# Sequence determinants of a nanobody against a DUF4926 protein

The target is a DUF4926 domain-containing protein from a Chloroflexia bacterium.

Target sequence: MHEYDIVEVTSDHPELAPGLTSGTRGVIVDLPANSSVAAVEFALSGDIDVFLLDVGQLRPVNASNRQGFDISQD

Starting nanobody, numbered sequentially rather than by an antibody scheme: EVQLVESGGGLVQPGGSLRLSCAASGFTFGDFWMSWVRQAPGKGLEWVSYIRDDGSKSNYADSVKGRFTISRDNSKNTLYLQMNSLRAEDTASYYCARIPSVSSPKKVWGQGTLVTVSS

Predicted structure:
């Protein structure tokens, strides 16, 4: 898992936002070395929000490149 | 009570500079990543910048890169935004915001400070 990877959350996070449900996709914008948290950017209901999430709550989707958004090719 | 209070806004000519401050209280400031967001009149919220809890890394929206600098002083519980080379399109209310996390999901932001860039 690397900065700017496309990821999806593996569980619902209603405490952060109602639309942040399992499978919601975002982009890692900061992944500190030796840290269990990542800053992930989501576009929810037309707003761009950043949340700190545990890396264990994230799953890579077509890893390593923000410009490769074709999710049908898992 | 948890508070963020922004200050330093005002009227400035294009090309000018302003420094915004954000005073935090009621929580352990050094444990939280912080951000600046802005809202231009009649528009939605736009994320401007964020900074890690220890200040070791920061990042900026493309629209402000090279002109704005975020910083923090954890000993004074204060977040800063240095704004240089201001343009009319920077006119907005600027809000200091704590970045939510699963362990601390409460959205905390202040009342904002108005920056007007006009000749």
């Amino acid at each position: 898992m690397h900065e700017y990877d496309i990821v999806e959350v593996t569980s619902d996070h209603p405490e952060l936002a109602p639309g942040l449900t399992s499978g919601t996709r975002g982009v890692i914008v900061d992944l500190p070395a030796n840290s269990s948290v990542a800053a992930v950017e989501f576009a929810l209901s037309g707003d761009i929000d950043v949340f700190l999430l545990d890396v264990g709550q994230l799953r890579p989707v077509n890893a390593s490149n923000r410009q490769g958004f074709d999710i049908s090719q898992d | 009570e948890v508070q963020l209070v922004e200050s330093g806004g005002g009227l400035v000519q294009p090309g000018g500079s302003l420094r915004l401050s954000c005073a935090a209280s009621g929580f352990t400031f050094g444990d939280f990543w912080m951000s600046w967001v802005r809202q231009a009149p009649g528009k939605g919220l736009e994320w401007v910048s964020y900074i890690r809890d220890d200040g070791s890394k920061s990042n900026y929206a493309d629209s402000v890169k090279g002109r704005f600098t975020i910083s923090r002083d954890n000993s004074k519980n204060t977040l800063y935004l240095q704004m240089n080379s201001l343009r009319a399109e920077d006119t907005a209310s600027y809000y200091c915001a704590r970045i939510p996390s699963v362990s601390s999901p409460k959205k905390v932001w202040g009342q904002g400070t108005l920056v007007t860039v006009s000749s």

Every structure and binding outcome described here comes from computation, not from experiment.

## 1. K57->H + V102->N

This variant replaces a CDR2 lysine with histidine and a CDR3 valine with asparagine. The starting design serves as the reference, and because the model cannot place it reliably on the target, the contacts of its residues are unknown. The pair is predicted to be neutral. Placement remains uncertain, and neither replacement is kept.

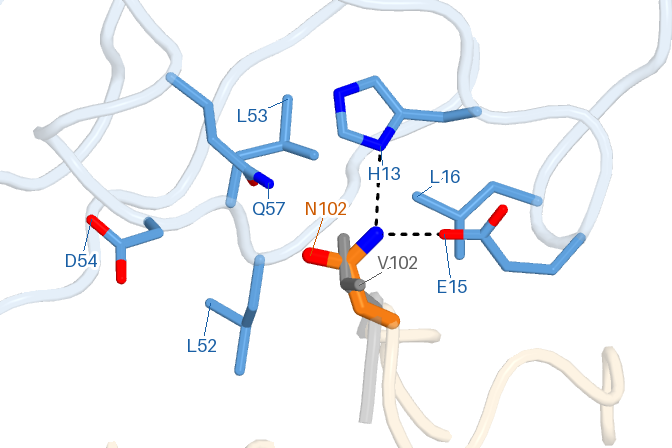
Binder V102->N, with the old side chain in gray, the new one in orange, and target residues including H13, E15 and L52 in blue. The close-ups each come from a single predicted structure, whose polar contacts are dashed; the text follows the consensus of the predictions, so the two can differ.

## 2. P105->D

A CDR3 proline with no known target partner becomes a more flexible, negatively charged aspartate. Predicted affinity is essentially unchanged, so the reference stands. Binder D105 makes no lasting contact with the target, which may be why it adds nothing.

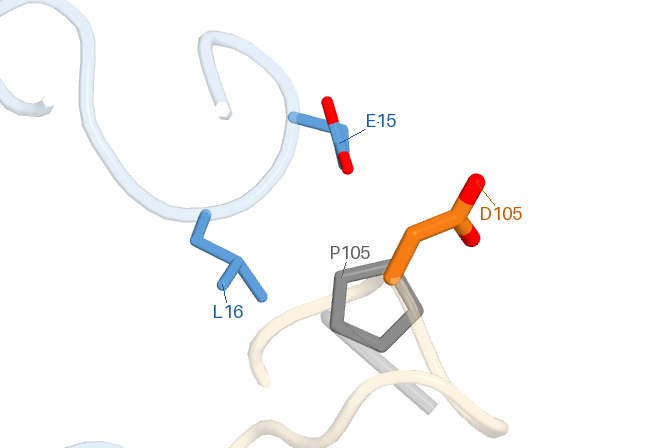
Binder P105->D beside target E15 and L16.

## 3. V102->G

Glycine removes the side chain of binder V102, whose contacts are undefined in the reference. The variant comes out about level in the prediction and is not retained. With no dependable model of the complex, the result has no structural explanation.

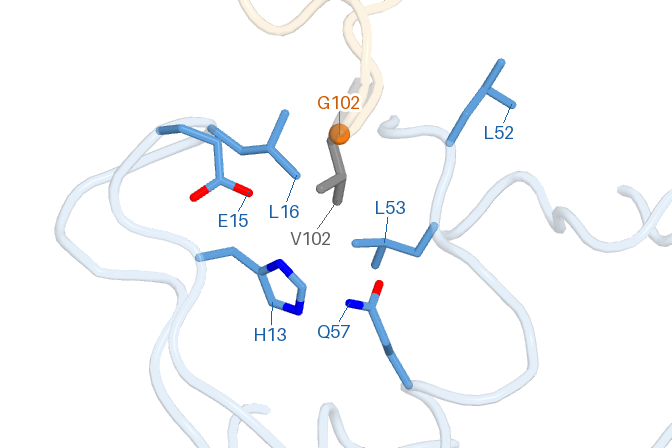
Binder V102->G with target H13, E15, L16, L52 and L53.

## 4. F29->I + R52->S

A CDR1 phenylalanine becomes isoleucine, and a CDR2 arginine becomes serine. Neither original residue has an assignable contact. By the model, this variant is less likely to bind, and it is dropped. Its position on the target is unresolved, and the loss cannot be traced to either replacement.

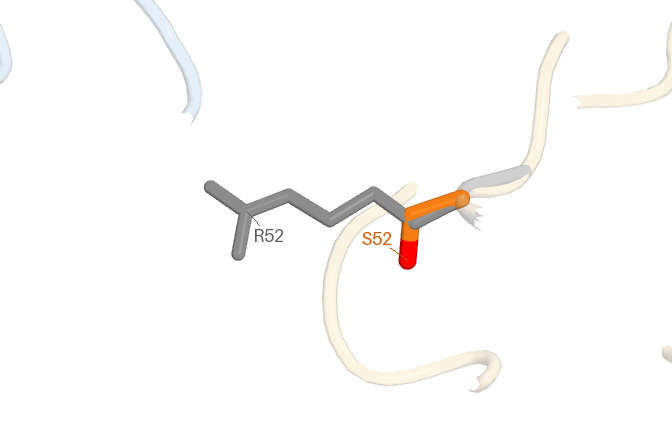
Binder R52->S, with the old binder superimposed on the new pose and no target residue near enough to draw.

## 5. R52->S + P100->L

The same serine is now paired with leucine in place of a CDR3 proline, again with no known contacts for the old residues. Predicted affinity stays about the same, and the reference is unchanged. The complex is still poorly defined, and two neutral replacements cannot be distinguished from two that cancel.

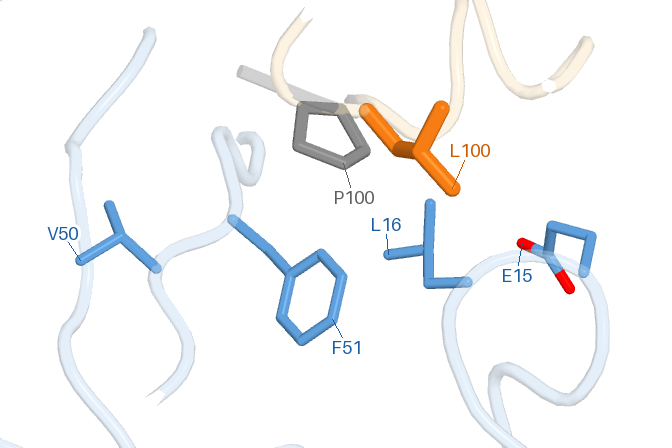
Binder P100->L near target E15, L16, V50 and F51.

## 6. P105->N + K107->L

In CDR3, a proline gives way to a polar amide and a lysine to a hydrophobic side chain. What the old residues touch is undetermined. The variant comes out behind in the prediction and is set aside. It has no reliable orientation on the target, so contacts cannot account for the decline.

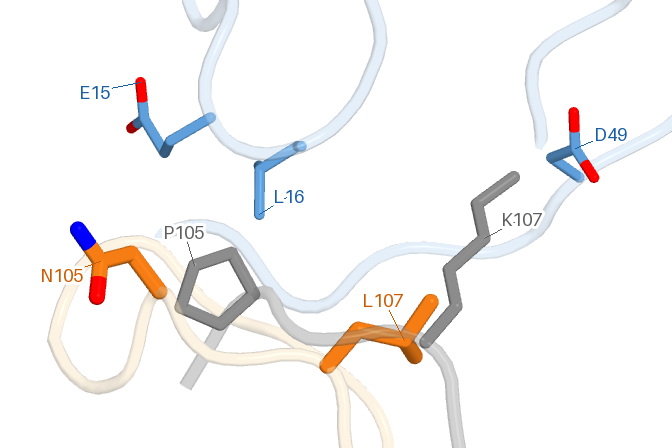
Binder P105->N + K107->L with target E15, L16 and D49.

## 7. P100->Q

Glutamine replaces binder P100, which has no defined partner in the reference. Predicted affinity is far higher, and this variant becomes the reference.

Binder Q100 lies against target F51, hydrogen bonds to the backbone of target L16, and forms a main-chain hydrogen bond with L52 in a target strand. Proline restricts the backbone and lacks an amide hydrogen, so its removal plausibly lets CDR3 pair with that strand. Leucine also lifts these restrictions, yet variant 5 shows no gain. Either the glutamine side chain matters too, or the accompanying R52->S masks a benefit there.

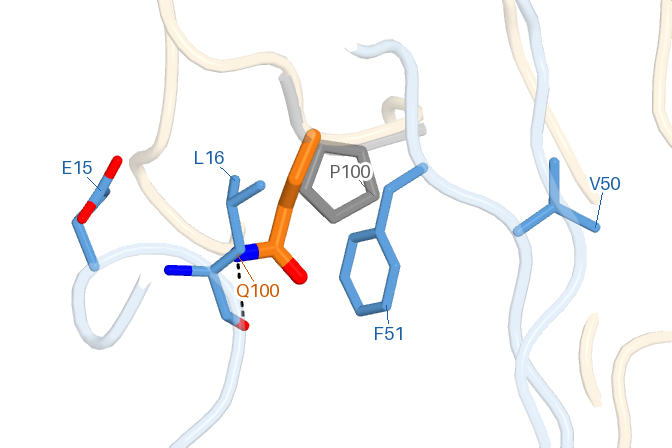
Binder P100->Q near target E15, L16, V50 and F51.

## 8. P105->R

In the new reference, binder P105 rests against target E15, and here it becomes arginine. The replacement is predicted to be strongly deleterious and is not kept. The model no longer settles on a binding arrangement. Although arginine could in principle pair with the glutamate, the compact shape or rigidity of proline appears to matter more.

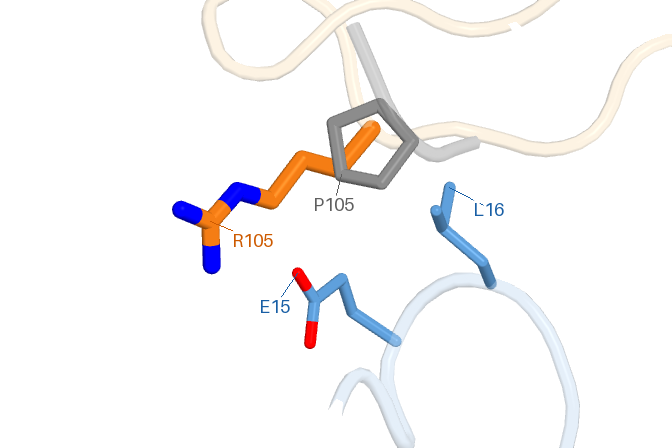
Binder P105->R, superimposed on the earlier design's pose, with target E15 and L16.

## 9. N59->L + S101->D

Binder N59 in CDR2, which only grazes target Y4 and V29, becomes leucine. Binder S101 in CDR3, which contacts target L52, becomes aspartate. Predicted affinity is lower, and the reference stands.

The new leucine sits against target V29 and the aspartate still meets target L52, but a main-chain hydrogen bond between binder V102 and target L52 disappears. Disturbed backbone pairing may outweigh the added hydrophobic contact, although neither replacement can be blamed individually.

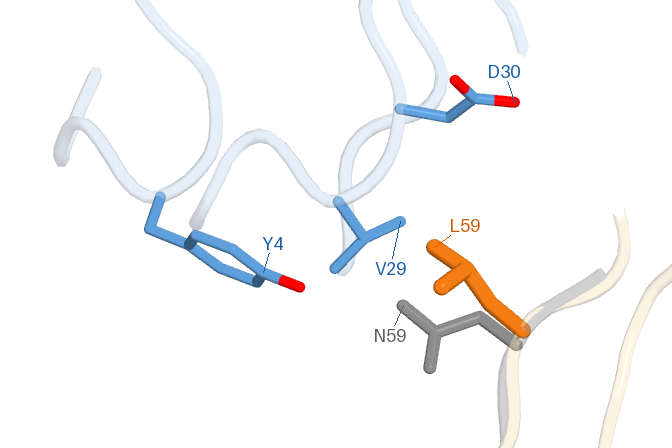
Binder N59->L with target Y4, V29 and D30.

## 10. R52->N

Asparagine replaces binder R52, which forms a salt bridge with target D30 and leans on target P32. This variant is less likely to bind, by the model, and is discarded.

The shorter, neutral side chain holds no steady contact. Binder W33 shifts from target P32 toward V29 and V50. In the framework, binder L45 loses its backbone hydrogen bonds to target D47 and I48, while binder W47 gains one to target D47. The salt bridge therefore seems to help position the wider interface.

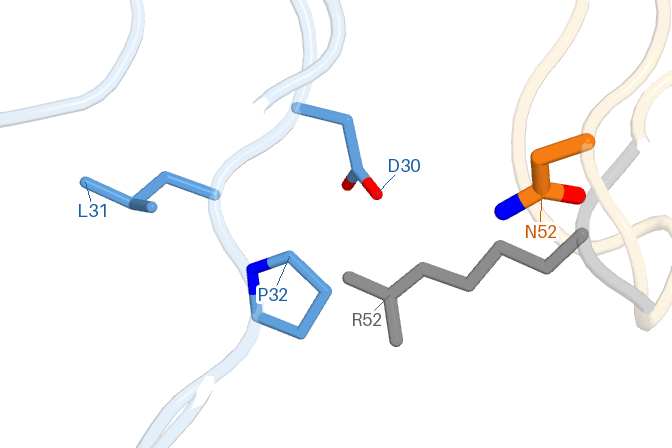
Binder R52->N beside target D30, L31 and P32.

## 11. R52->S

Serine alone now replaces the arginine that engages target D30 and P32. The variant falls behind in the prediction, so R52 stays.

Binder S52 finds no stable partner, and the same W33 and L45 contacts are lost as with asparagine. Binder Y50 gains contacts with target E41 and V50, including a hydrogen bond to the glutamate, but these apparently do not compensate. Both single replacements suggest that this position needs the reach and positive charge of arginine.

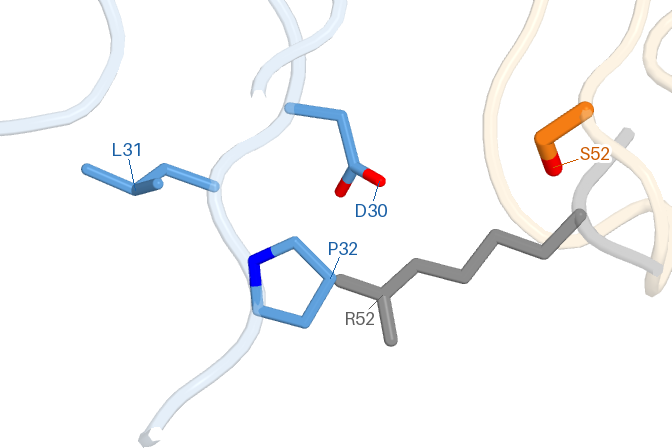
Binder R52->S beside target D30, L31 and P32.

## 12. W33->Y + P105->S

Tyrosine replaces CDR1 W33, which covers target D30, P32, A39 and L52, while serine replaces the proline next to target E15. Predicted affinity is much lower, and both replacements are rejected. No trustworthy complex emerges. A smaller ring may cover the largely nonpolar patch less well, and serine may loosen CDR3, but the two effects cannot be separated.

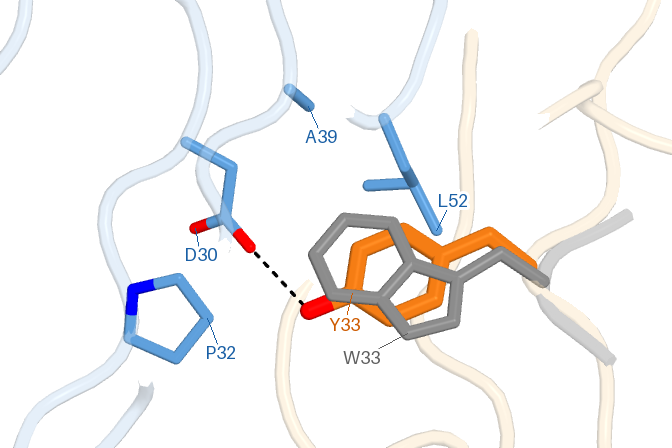
Binder W33->Y with target D30, P32, A39 and L52.

## 13. F29->I + Q100->P

Binder F29, which has no persistent target contact, becomes isoleucine. Binder Q100, which engages target L16, F51 and L52, reverts to proline. The variant comes out far behind in the prediction and is not carried forward. Its placement becomes uncertain, as in the starting design. Given variant 7, the restored proline is the probable cause, though a contribution from F29->I is not excluded.

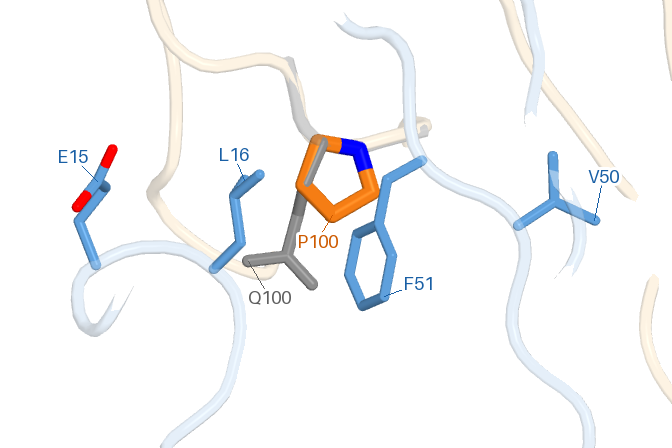
Binder Q100->P near target E15, L16, V50 and F51.

## 14. P105->D

The replacement from variant 2 is made in the Q100 reference, where binder P105 touches target E15. It is predicted to be deleterious, and proline is retained.

Binder D105 has no consistent partner. Binder Q100 now touches target L16 but loses the hydrogen bond to its backbone, and binder W33 loses target A39. Repulsion from target E15 is possible, but arginine also fares poorly, so a change in loop shape is the simpler inference. The earlier neutral result may reflect a reference with little interface to lose.

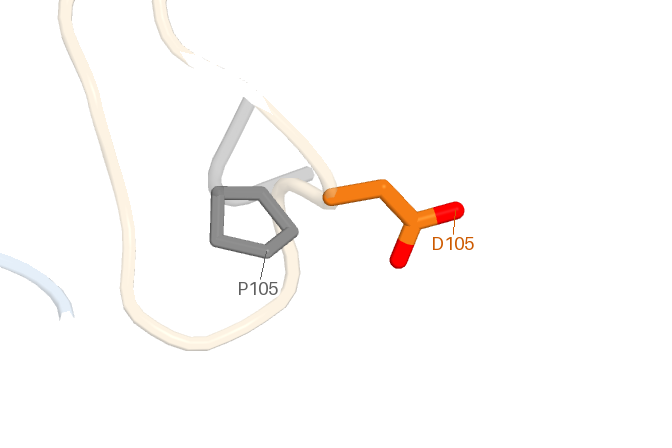
Binder P105->D, with the old binder overlaid on the new pose and no target residue within drawing distance.

## 15. N59->Y

Tyrosine replaces binder N59, which lightly brushes target Y4 and V29. The model rates this variant less likely to bind, leaving the reference in place.

The ring makes only marginal contact with target Y4. Elsewhere, binder W47 loses its main-chain hydrogen bond with target I48, and target D30 loses both a hydrogen bond from binder Y50 and packing from binder K57. Extra bulk may displace the neighbouring surface, a reading that also fits leucine in variant 9.

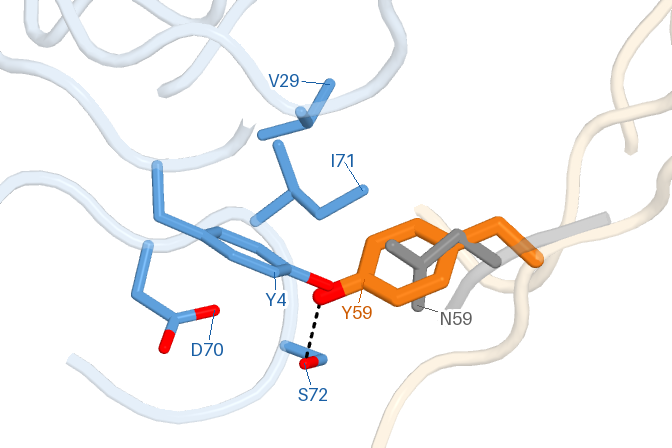
Binder N59->Y with target Y4, V29, D70, I71 and S72.

## 16. I99->V

Binder I99 in CDR3 lies against target V50, F51 and L52, and valine shortens it by one carbon. The replacement is predicted to be beneficial and joins Q100 in the reference.

Binder V99 keeps target F51 and L52 but no longer reaches V50. The contacts alone do not explain the gain. Possibly the smaller branched side chain lets CDR3 sit more comfortably along the strand.

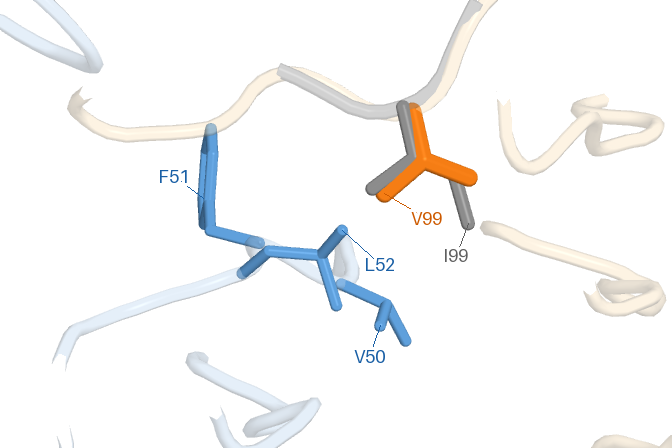
Binder I99->V with target V50, F51 and L52.

## 17. Y50->L + K57->H

Two CDR2 residues change together, to leucine and histidine. Binder Y50 lies against target V29 and D30, hydrogen bonding to the V29 backbone and to D30. Binder K57 forms salt bridges with target E3 and D30. The variant comes out ahead in the prediction, and both replacements enter the reference.

Binder L50 only skims target V29, D30, A39 and V50, and binder H57 scarcely reaches target E3 and D30. New contacts arise elsewhere: binder W47 meets target V29, while binder N59 and K65 hydrogen bond to target E3 and Y4, respectively. Binder W47 loses a hydrogen bond to target E41, and binder V102 loses contact with target L53. The smaller side chains may let their neighbours settle more favorably, but the credit belongs to the pair.

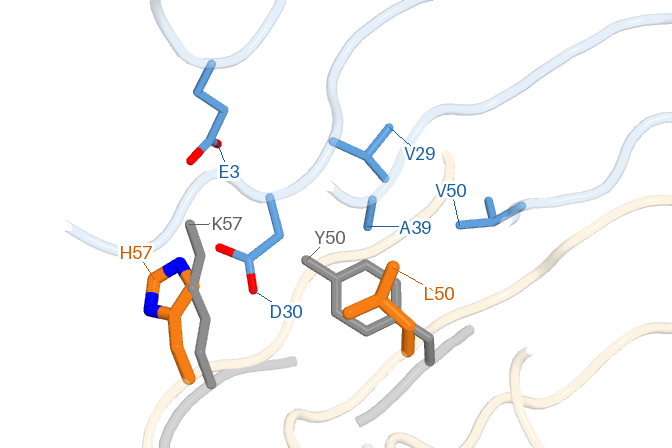
Binder Y50->L + K57->H with target E3, V29, D30, A39 and V50.

## The resulting design and the target's preferences

The best design carries Y50->L + K57->H + I99->V + P100->Q. Its interface is modelled with confidence, and its predicted affinity is far higher than that of the start.

Final sequence: EVQLVESGGGLVQPGGSLRLSCAASGFTFGDFWMSWVRQAPGKGLEWVSLIRDDGSHSNYADSVKGRFTISRDNSKNTLYLQMNSLRAEDTASYYCARVQSVSSPKKVWGQGTLVTVSS

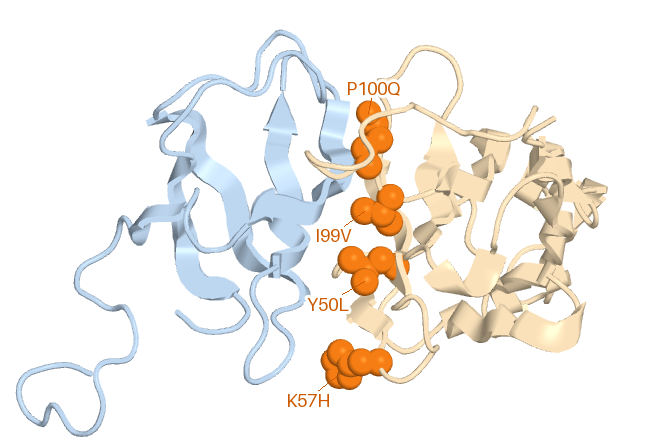
The whole final complex, with the target in pale blue, the binder in pale orange, and side chains that differ from the start as orange spheres.

The predictions favor a CDR3 that pairs with the target strand around F51 and L52. Glutamine at binder position 100 supplies packing and a main-chain hydrogen bond, while the small hydrophobic valine suits position 99. Binder S101, V102 and P105 extend the contact across target L52, H13 and E15, respectively.

Around target D30 and P32, the predictions favor the long, positive R52 of the binder, alongside the broad aromatic ring of W33. The small polar binder N59 hydrogen bonds to target E3, Y4 and the V29 backbone, and leucine and histidine are preferred as a pair at binder positions 50 and 57. The framework also contributes: binder L45 and W47 bond to the backbone of target I48, and binder K65 to target Y4.

In the binder, the predictions argue against proline at 100, short neutral residues at 52, bulky residues at 59, and either charge in place of P105.